A nanobody on a SEC7 domain-containing protein, substitution by substitution

The starting design is a nanobody that sits on a mostly helical face of its target, a SEC7 domain-containing protein from the jawed vertebrates, using its second and third CDR loops. Every structure and every binding outcome described here is computed by a structure prediction model; none is measured. Residues are numbered sequentially along each chain shown.

Target sequence: MLPPELGITILSYLNATDLCLAGCVWQDLGNDEYLWQGLCKSTWGHCSIYNKRLPAGFSYRRLYLQLDEGSLTFNANPQEGISYFMSKGILVDHPKELAKFIFYTRRLNWKMLRIYLDERRDVLDELVTLHNFSNQFLPNALRDFFRHIHAPEERGEYLETLITKFSHRFCTCNPALVRDLGLNPDAVYVLCYSLILLSIDLTSPHVKNKMSKREFIRNTRRAAHNVSEDFVGHLYDNIYLIGHVAA
Starting nanobody: DVQLVESGGGLVNPGGSLRLSCAASGRTLSTDSMGWFRQAPGKEREFVVAIGAVGLIMDAVSLEGRFTISRDNAKNTVYLQINSLRPEDTAVYYCASPRGFNLKNPKLEEAWSYWGQGTLVTVSS

In the starting pose, the binder's CDR2 lays Val54 and Leu56 against the target's Tyr189, Val190, Tyr193 and Leu197, while its Asp59 forms a salt bridge with the target's Arg218, despite lying close to the like-charged Glu215. In CDR3, Phe101 and Leu103 cover the target's Leu159 and its neighbours, Pro106 rests on Leu197, Asn105 hydrogen-bonds to Asp201 and Ser204, and Lys107 forms a salt bridge with Asp201.

The first mutant is p.Ala53Pro/p.Arg99His/p.Phe101Ile/p.Asn102Gly. Of the old residues, only Phe101 has steady contacts, with the target's Gly156, Leu159, Glu160 and Tyr193. Put simply, these substitutions are predicted to make the binder stick to the target more tightly, and the mutant becomes the incumbent. Pro53 now leans on the target's Arg155, and Ile101 packs there and on Gly156, with a backbone-to-backbone hydrogen bond to Arg155. Phe101's wider contacts are gone, so the contacts do not explain the gain, nor which substitution brings it.

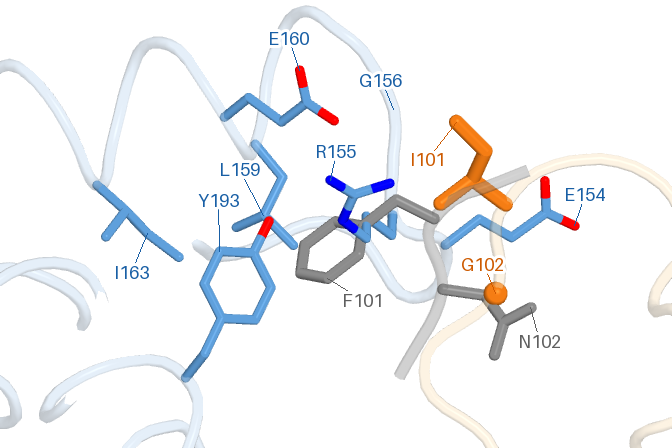
Close-up of p.Phe101Ile and p.Asn102Gly near the target's Arg155, Gly156, Leu159 and Tyr193, with the old side chains gray, the new ones orange and the target's residues blue. Throughout, dashed lines are the polar contacts of just the one model drawn; a bond that most other predictions lack is treated as absent in the text.

Next comes p.Pro98Arg, alone, in CDR3. Pro98 has no steady contact with the target. One would expect the p.Pro98Arg variant, compared with the incumbent, to bind the target far more tightly, and it takes over as incumbent. Arg98 itself only grazes the target's Tyr193 and Leu197. Ile101, however, now packs on Leu159 and Tyr193 and makes a backbone hydrogen bond to Glu160, in place of the one with Arg155. The benefit may therefore come largely through a better-seated loop.

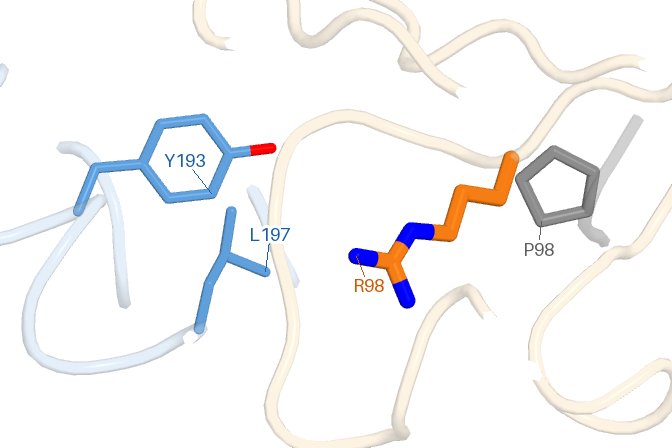
Close-up of p.Pro98Arg beside the target's Tyr193 and Leu197.

The next mutant, p.Gly52Leu/p.Val54Gly, moves bulk from one CDR2 position to another. Gly52 lightly touches the target's Tyr193; Val54 packs on Tyr189, Val190 and Tyr193. Upon these substitutions, the complex is predicted to form about as readily, and the incumbent stays. Leu52 packs on the target's Tyr193 and Leu197, while Gly54 keeps only light contacts. The hydrophobic surface gained at one position probably offsets that lost at the other.

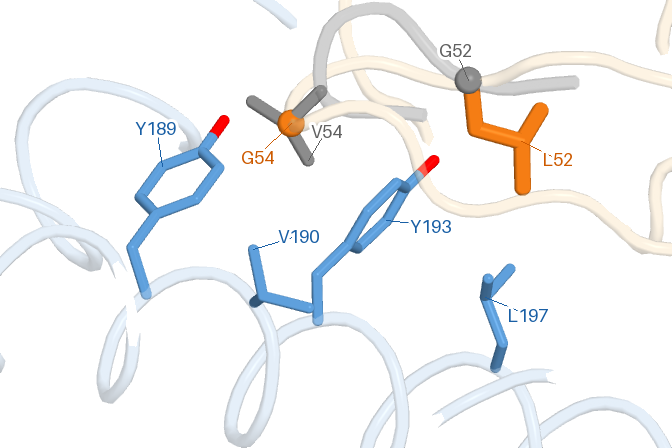
Close-up of p.Val54Gly and p.Gly52Leu near the target's Tyr189, Val190, Tyr193 and Leu197.

p.Gly100Val follows, a single substitution in CDR3. Gly100 lightly touches the target's Glu160 and Tyr193. With p.Gly100Val, predicted binding weakens greatly, and the incumbent stays. The model no longer settles on a pose, so there are no new contacts to read. Valine is bulkier and less flexible than glycine, and this tight spot probably cannot absorb the change.

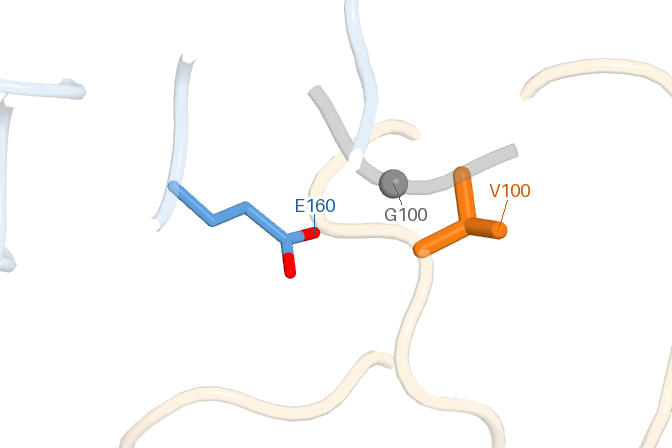
Close-up of p.Gly100Val near the target's Glu160.

The next mutant combines p.Gly52Trp/p.Ile57Gly/p.Gly102Leu/p.Lys107Leu. Gly52 and Gly102 make only light contacts. Ile57 packs on the target's Arg222 and gives a backbone hydrogen bond to Asn219; Lys107 forms a salt bridge with Asp201 and hydrogen-bonds to the backbone of Asn209. Put simply, the four together are predicted to make this binder stick to the target much less tightly, so the incumbent stays. No reliable pose emerges. Leucine cannot replace lysine's charge opposite Asp201, which is one likely cost among several.

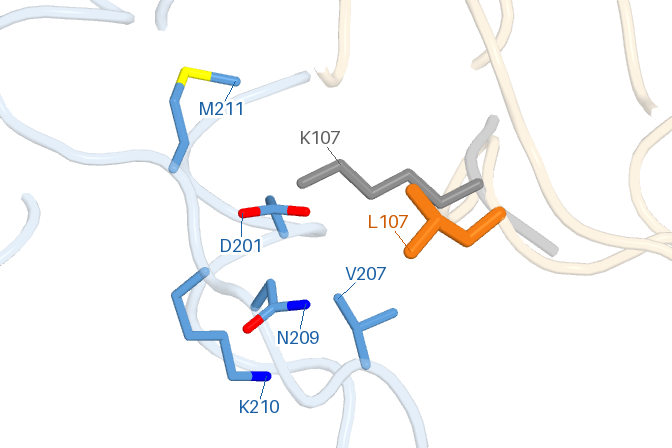
Close-up of p.Lys107Leu, laid onto the earlier design's pose, near the target's Asp201, Val207, Asn209 and Met211.

p.Ile57Thr/p.Lys104Gly returns to Ile57, with its packing on the target's Arg222 and its backbone bond to Asn219. Lys104 lightly touches Ile200. One would expect this variant, compared with the incumbent, to bind the target more weakly, and it is set aside. Thr57 keeps the backbone bond and adds a hydrogen bond to Arg222; Gly104 still grazes Ile200. Threonine offers less greasy surface than isoleucine, which may matter, though the two substitutions cannot be separated.

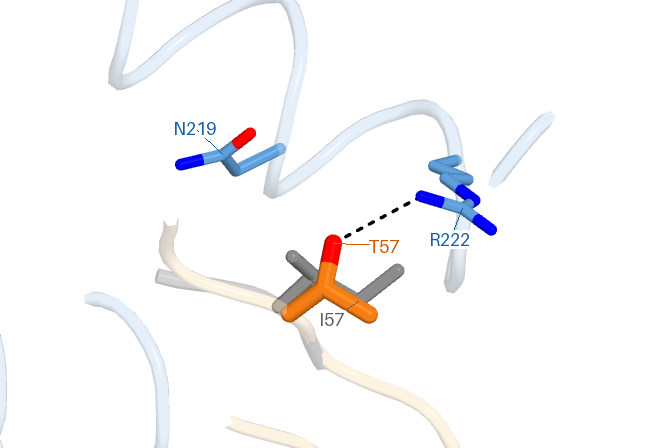
Close-up of p.Ile57Thr near the target's Asn219 and Arg222.

Next is p.Arg98Thr/p.Ile101Leu/p.Gly102Thr/p.Asn105His. In the incumbent, Arg98 and Gly102 make light contacts, Ile101 packs on the target's Leu159, Glu160 and Tyr193, and Asn105 packs on Ile200 and hydrogen-bonds to Asp201 and Ser204. Upon these substitutions, the complex is predicted to form far less readily, and the incumbent stays. Thr98 and Thr102 shift onto the target's Arg155, Leu101 loses the backbone bond to Glu160, and His105 keeps its bond to Asp201 but not to Ser204. The unchanged Lys107 also loses its salt bridge with Asp201, a plausible part of the penalty.

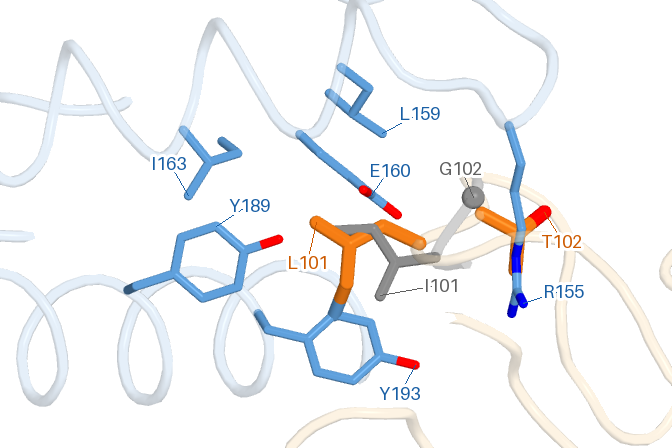
Close-up of p.Ile101Leu and p.Gly102Thr near the target's Arg155, Leu159, Glu160 and Tyr193.

The mutant p.Arg98Thr/p.His99Arg/p.Ile101Leu/p.Pro106Leu changes two of those positions again, along with His99, which packs on the target's Gly156, and Pro106, which packs on Leu197. With these four, predicted binding weakens, and the incumbent remains. Thr98 and the backbone of Arg99 each hydrogen-bond to the target's Arg155, and Leu101 packs on Leu159, Tyr193 and Ile196 while keeping the backbone bond to Glu160. Leu106 only brushes Leu197. The new contacts apparently do not make up for what is lost, perhaps including proline's firm packing.

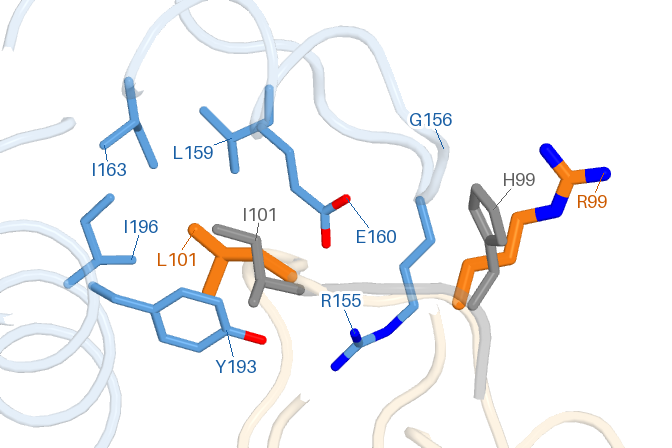
Close-up of p.Ile101Leu and p.His99Arg near the target's Arg155, Gly156, Leu159 and Ile196.

p.Asp59Ser/p.Pro106Gln touches both loops: Asp59 holds the salt bridge with the target's Arg218, and Pro106 packs on Leu197. Put simply, the pair is predicted to make this binder stick to the target much less tightly, and the incumbent stays. The pose is lost. Serine has no charge to offer Arg218, which probably contributes, but the share owed to glutamine is unknown.

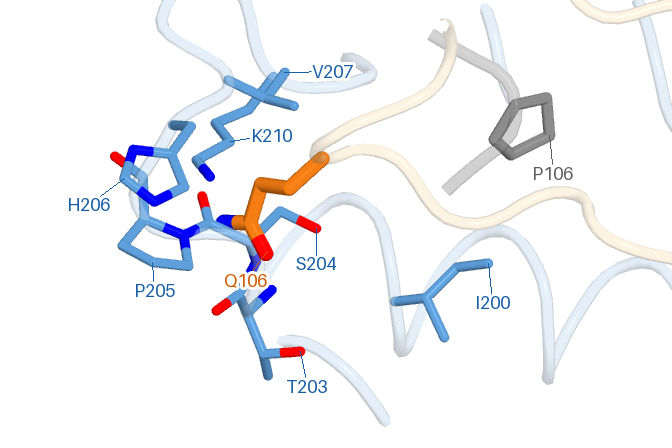
Close-up of p.Pro106Gln, laid onto the earlier design's pose, near the target's Ile200, Ser204, His206 and Val207.

Next is p.Leu56Tyr/p.Arg98Met/p.Gly100Tyr/p.Lys107Asn. Leu56 packs on the target's Tyr193, Ser194, Leu197 and Ala223, and Lys107 bridges to Asp201; Arg98 and Gly100 touch the target lightly. One would expect this variant, compared with the incumbent, to bind the target far more weakly, so nothing is carried forward. Again no dependable pose results. Added bulk at Gly100 is a likely contributor, though the other three changes cloud the picture.

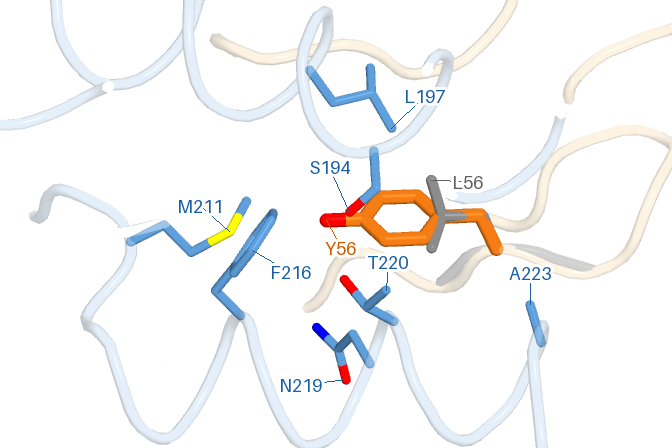
Close-up of p.Leu56Tyr, laid onto the earlier design's pose, near the target's Ser194, Leu197, Asn219 and Ala223.

p.Ser33Val/p.Gly55Asp comes next. Ser33, in CDR1, grazes the target's Tyr193, and Gly55, in CDR2, grazes Ala223. Upon these substitutions, the complex is predicted to form more readily, and this mutant becomes the incumbent. Val33 and Asp55 touch the same residues just as lightly, and the binder's Val61 even loses its packing on Asn209. The contacts do not explain the improvement, and the pair cannot be split.

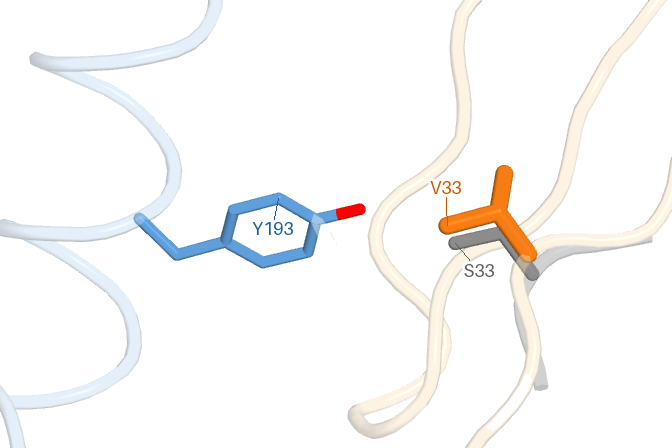
Close-up of p.Ser33Val near the target's Tyr193.

p.Pro106Ala tests Pro106, and its packing on the target's Leu197, in isolation. With p.Pro106Ala, predicted binding weakens greatly, and the incumbent stays. The model finds no trustworthy pose. Alanine is smaller and lacks proline's rigid ring, so both the packing and the loop's shape may suffer.

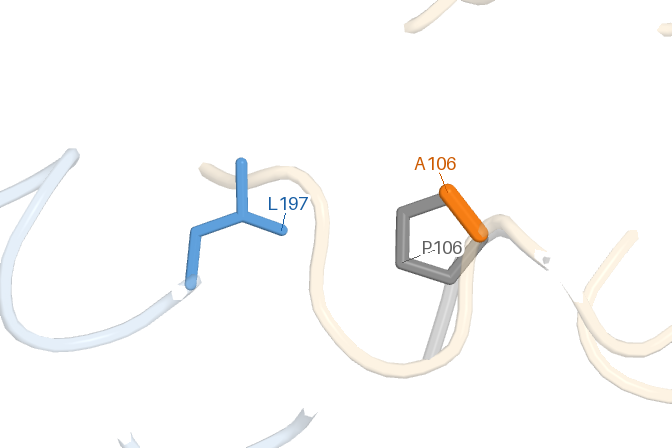
Close-up of p.Pro106Ala, laid onto the earlier design's pose, near the target's Leu197.

The next mutant is p.Pro53Gln/p.Asp59Met/p.Gly102Ala/p.Leu103Ile. Pro53 packs on the target's Tyr193, Asp59 pairs with Arg218, Gly102 makes light contacts, and Leu103 packs on Ala151, Glu153 and Leu159. Put simply, these substitutions are predicted to make this binder stick to the target less tightly, and the incumbent stays. Gln53 hydrogen-bonds to the target's Glu160, Ala102 still touches only lightly, and Ile103 keeps only Glu153. Uncharged Met59 cannot pair with Arg218; the binder's Glu64 does so instead, apparently without full compensation.

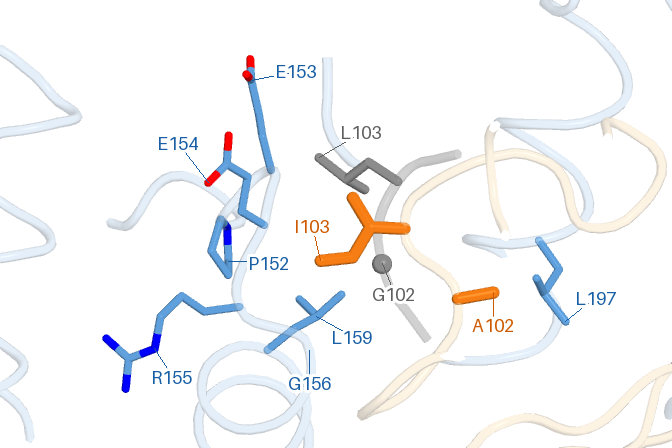
Close-up of p.Leu103Ile and p.Gly102Ala near the target's Glu153, Arg155, Leu159 and Leu197.

p.Leu56Met isolates the CDR2 leucine that packs on the target's Tyr193, Ser194, Leu197 and Ala223. One would expect the p.Leu56Met variant, compared with the incumbent, to bind the target more weakly, and it is not kept. Met56 still packs on Tyr193 and Ser194, but trades Leu197 and Ala223 for Asn219 and Thr220. Swapping hydrophobic neighbours for polar ones probably suits a greasy side chain less well.

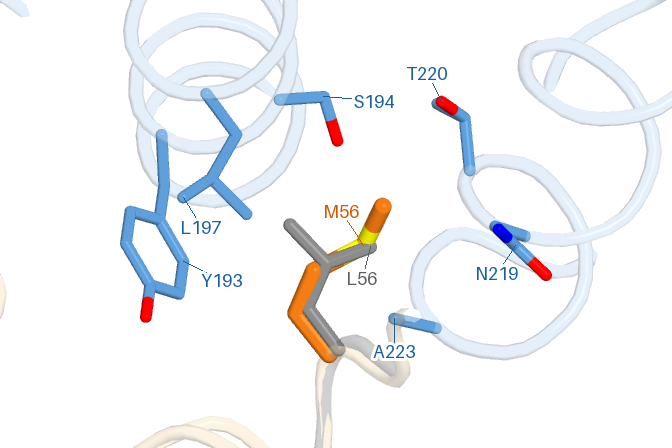
Close-up of p.Leu56Met near the target's Tyr193, Leu197, Asn219 and Ala223.

p.Thr31Asn/p.Pro53Met/p.Leu56Val/p.Asn105Arg spans all three CDRs. Thr31 grazes the target's Glu160, Pro53 packs on Tyr193, Leu56 fills its usual place, and Asn105 hydrogen-bonds to Asp201 and Ser204. Upon these substitutions, the complex is predicted to form far less readily, and the incumbent stays. No pose holds up. Valine is shorter than leucine and may fill position 56 poorly, but any of the four could be at fault.

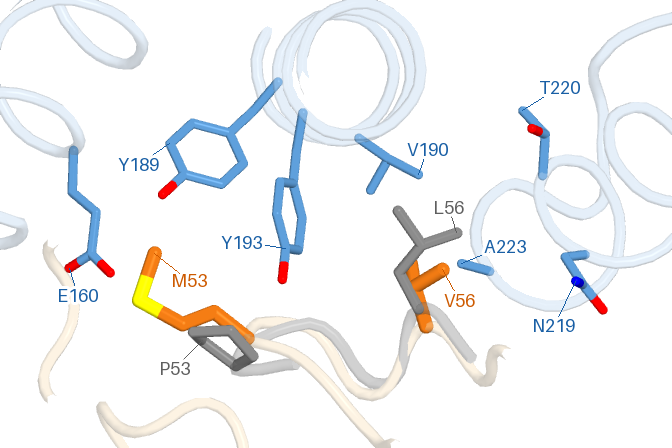
Close-up of p.Leu56Val and p.Pro53Met, laid onto the earlier design's pose, near the target's Glu160, Tyr189, Tyr193 and Ala223.

p.Gly100Tyr places an aromatic ring where glycine lightly touches the target's Gly156 and Glu160. With p.Gly100Tyr, predicted binding weakens greatly, and the incumbent stays. Tyr100 does pack on Gly156, but the binder's Val54 loses Tyr193, His99 loses Glu157 and Ile101 loses Leu159. The large ring probably pushes its neighbours out of place.

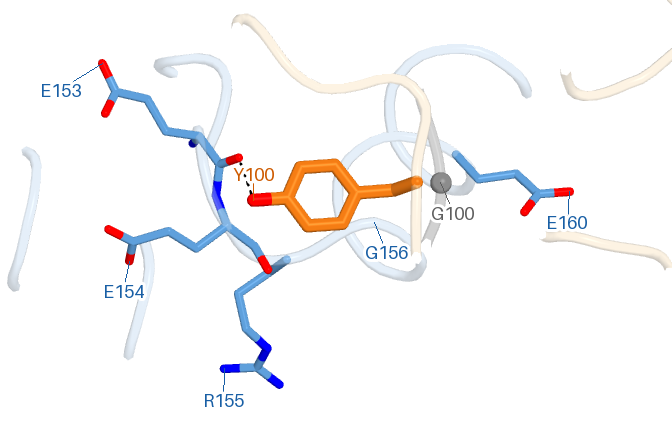
Close-up of p.Gly100Tyr near the target's Glu153, Arg155, Gly156 and Glu160.

The best design overall is therefore the p.Ser33Val/p.Gly55Asp mutant, which also carries Pro53, Arg98, His99, Ile101 and Gly102. It is predicted to bind far more tightly than the starting design.

Final nanobody: DVQLVESGGGLVNPGGSLRLSCAASGRTLSTDVMGWFRQAPGKEREFVVAIGPVDLIMDAVSLEGRFTISRDNAKNTVYLQINSLRPEDTAVYYCASRHGIGLKNPKLEEAWSYWGQGTLVTVSS

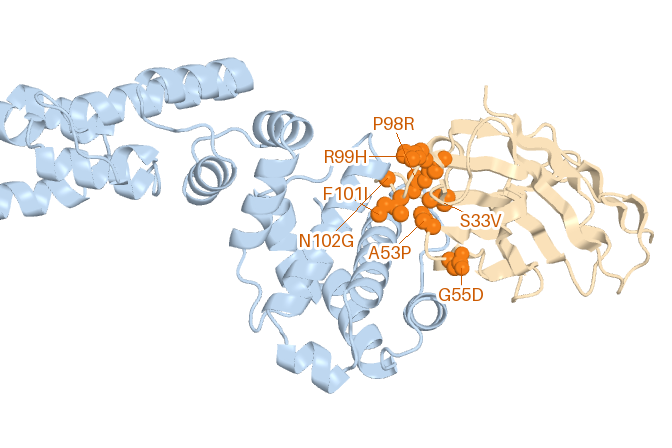
The whole final complex, with the target pale blue, the binder pale orange and the side chains that differ from the start shown as orange spheres.

What the predictions favor, then, is a greasy CDR2 and a carefully shaped CDR3. The target's Tyr189, Val190, Tyr193 and Leu197 want hydrophobic partners. Leucine at binder position 56 is the clearest case, since methionine alone weakens predicted binding; positions 52 and 54 seem able to share the work. In CDR3, position 98 favors arginine over proline, position 100 should stay glycine, and position 106 should stay proline; each of these rests on a substitution made alone. Isoleucine at 101 and leucine at 103 cover the patch around the target's Leu159, though their alternatives were only tried in company. Charge matters at the edges: an acid at 59 answers the target's Arg218, and a lysine at 107 answers Asp201, with asparagine at 105 bonding nearby. Every mutant that replaces one of these three is predicted to do worse, but always alongside other changes, so that advice is firm in chemistry and softer in proof. Valine at 33 and aspartate at 55 help as a pair, for reasons the contacts do not show. The things to avoid are bulk at 100, loss of the proline at 106, and neutral side chains where the target offers a charge.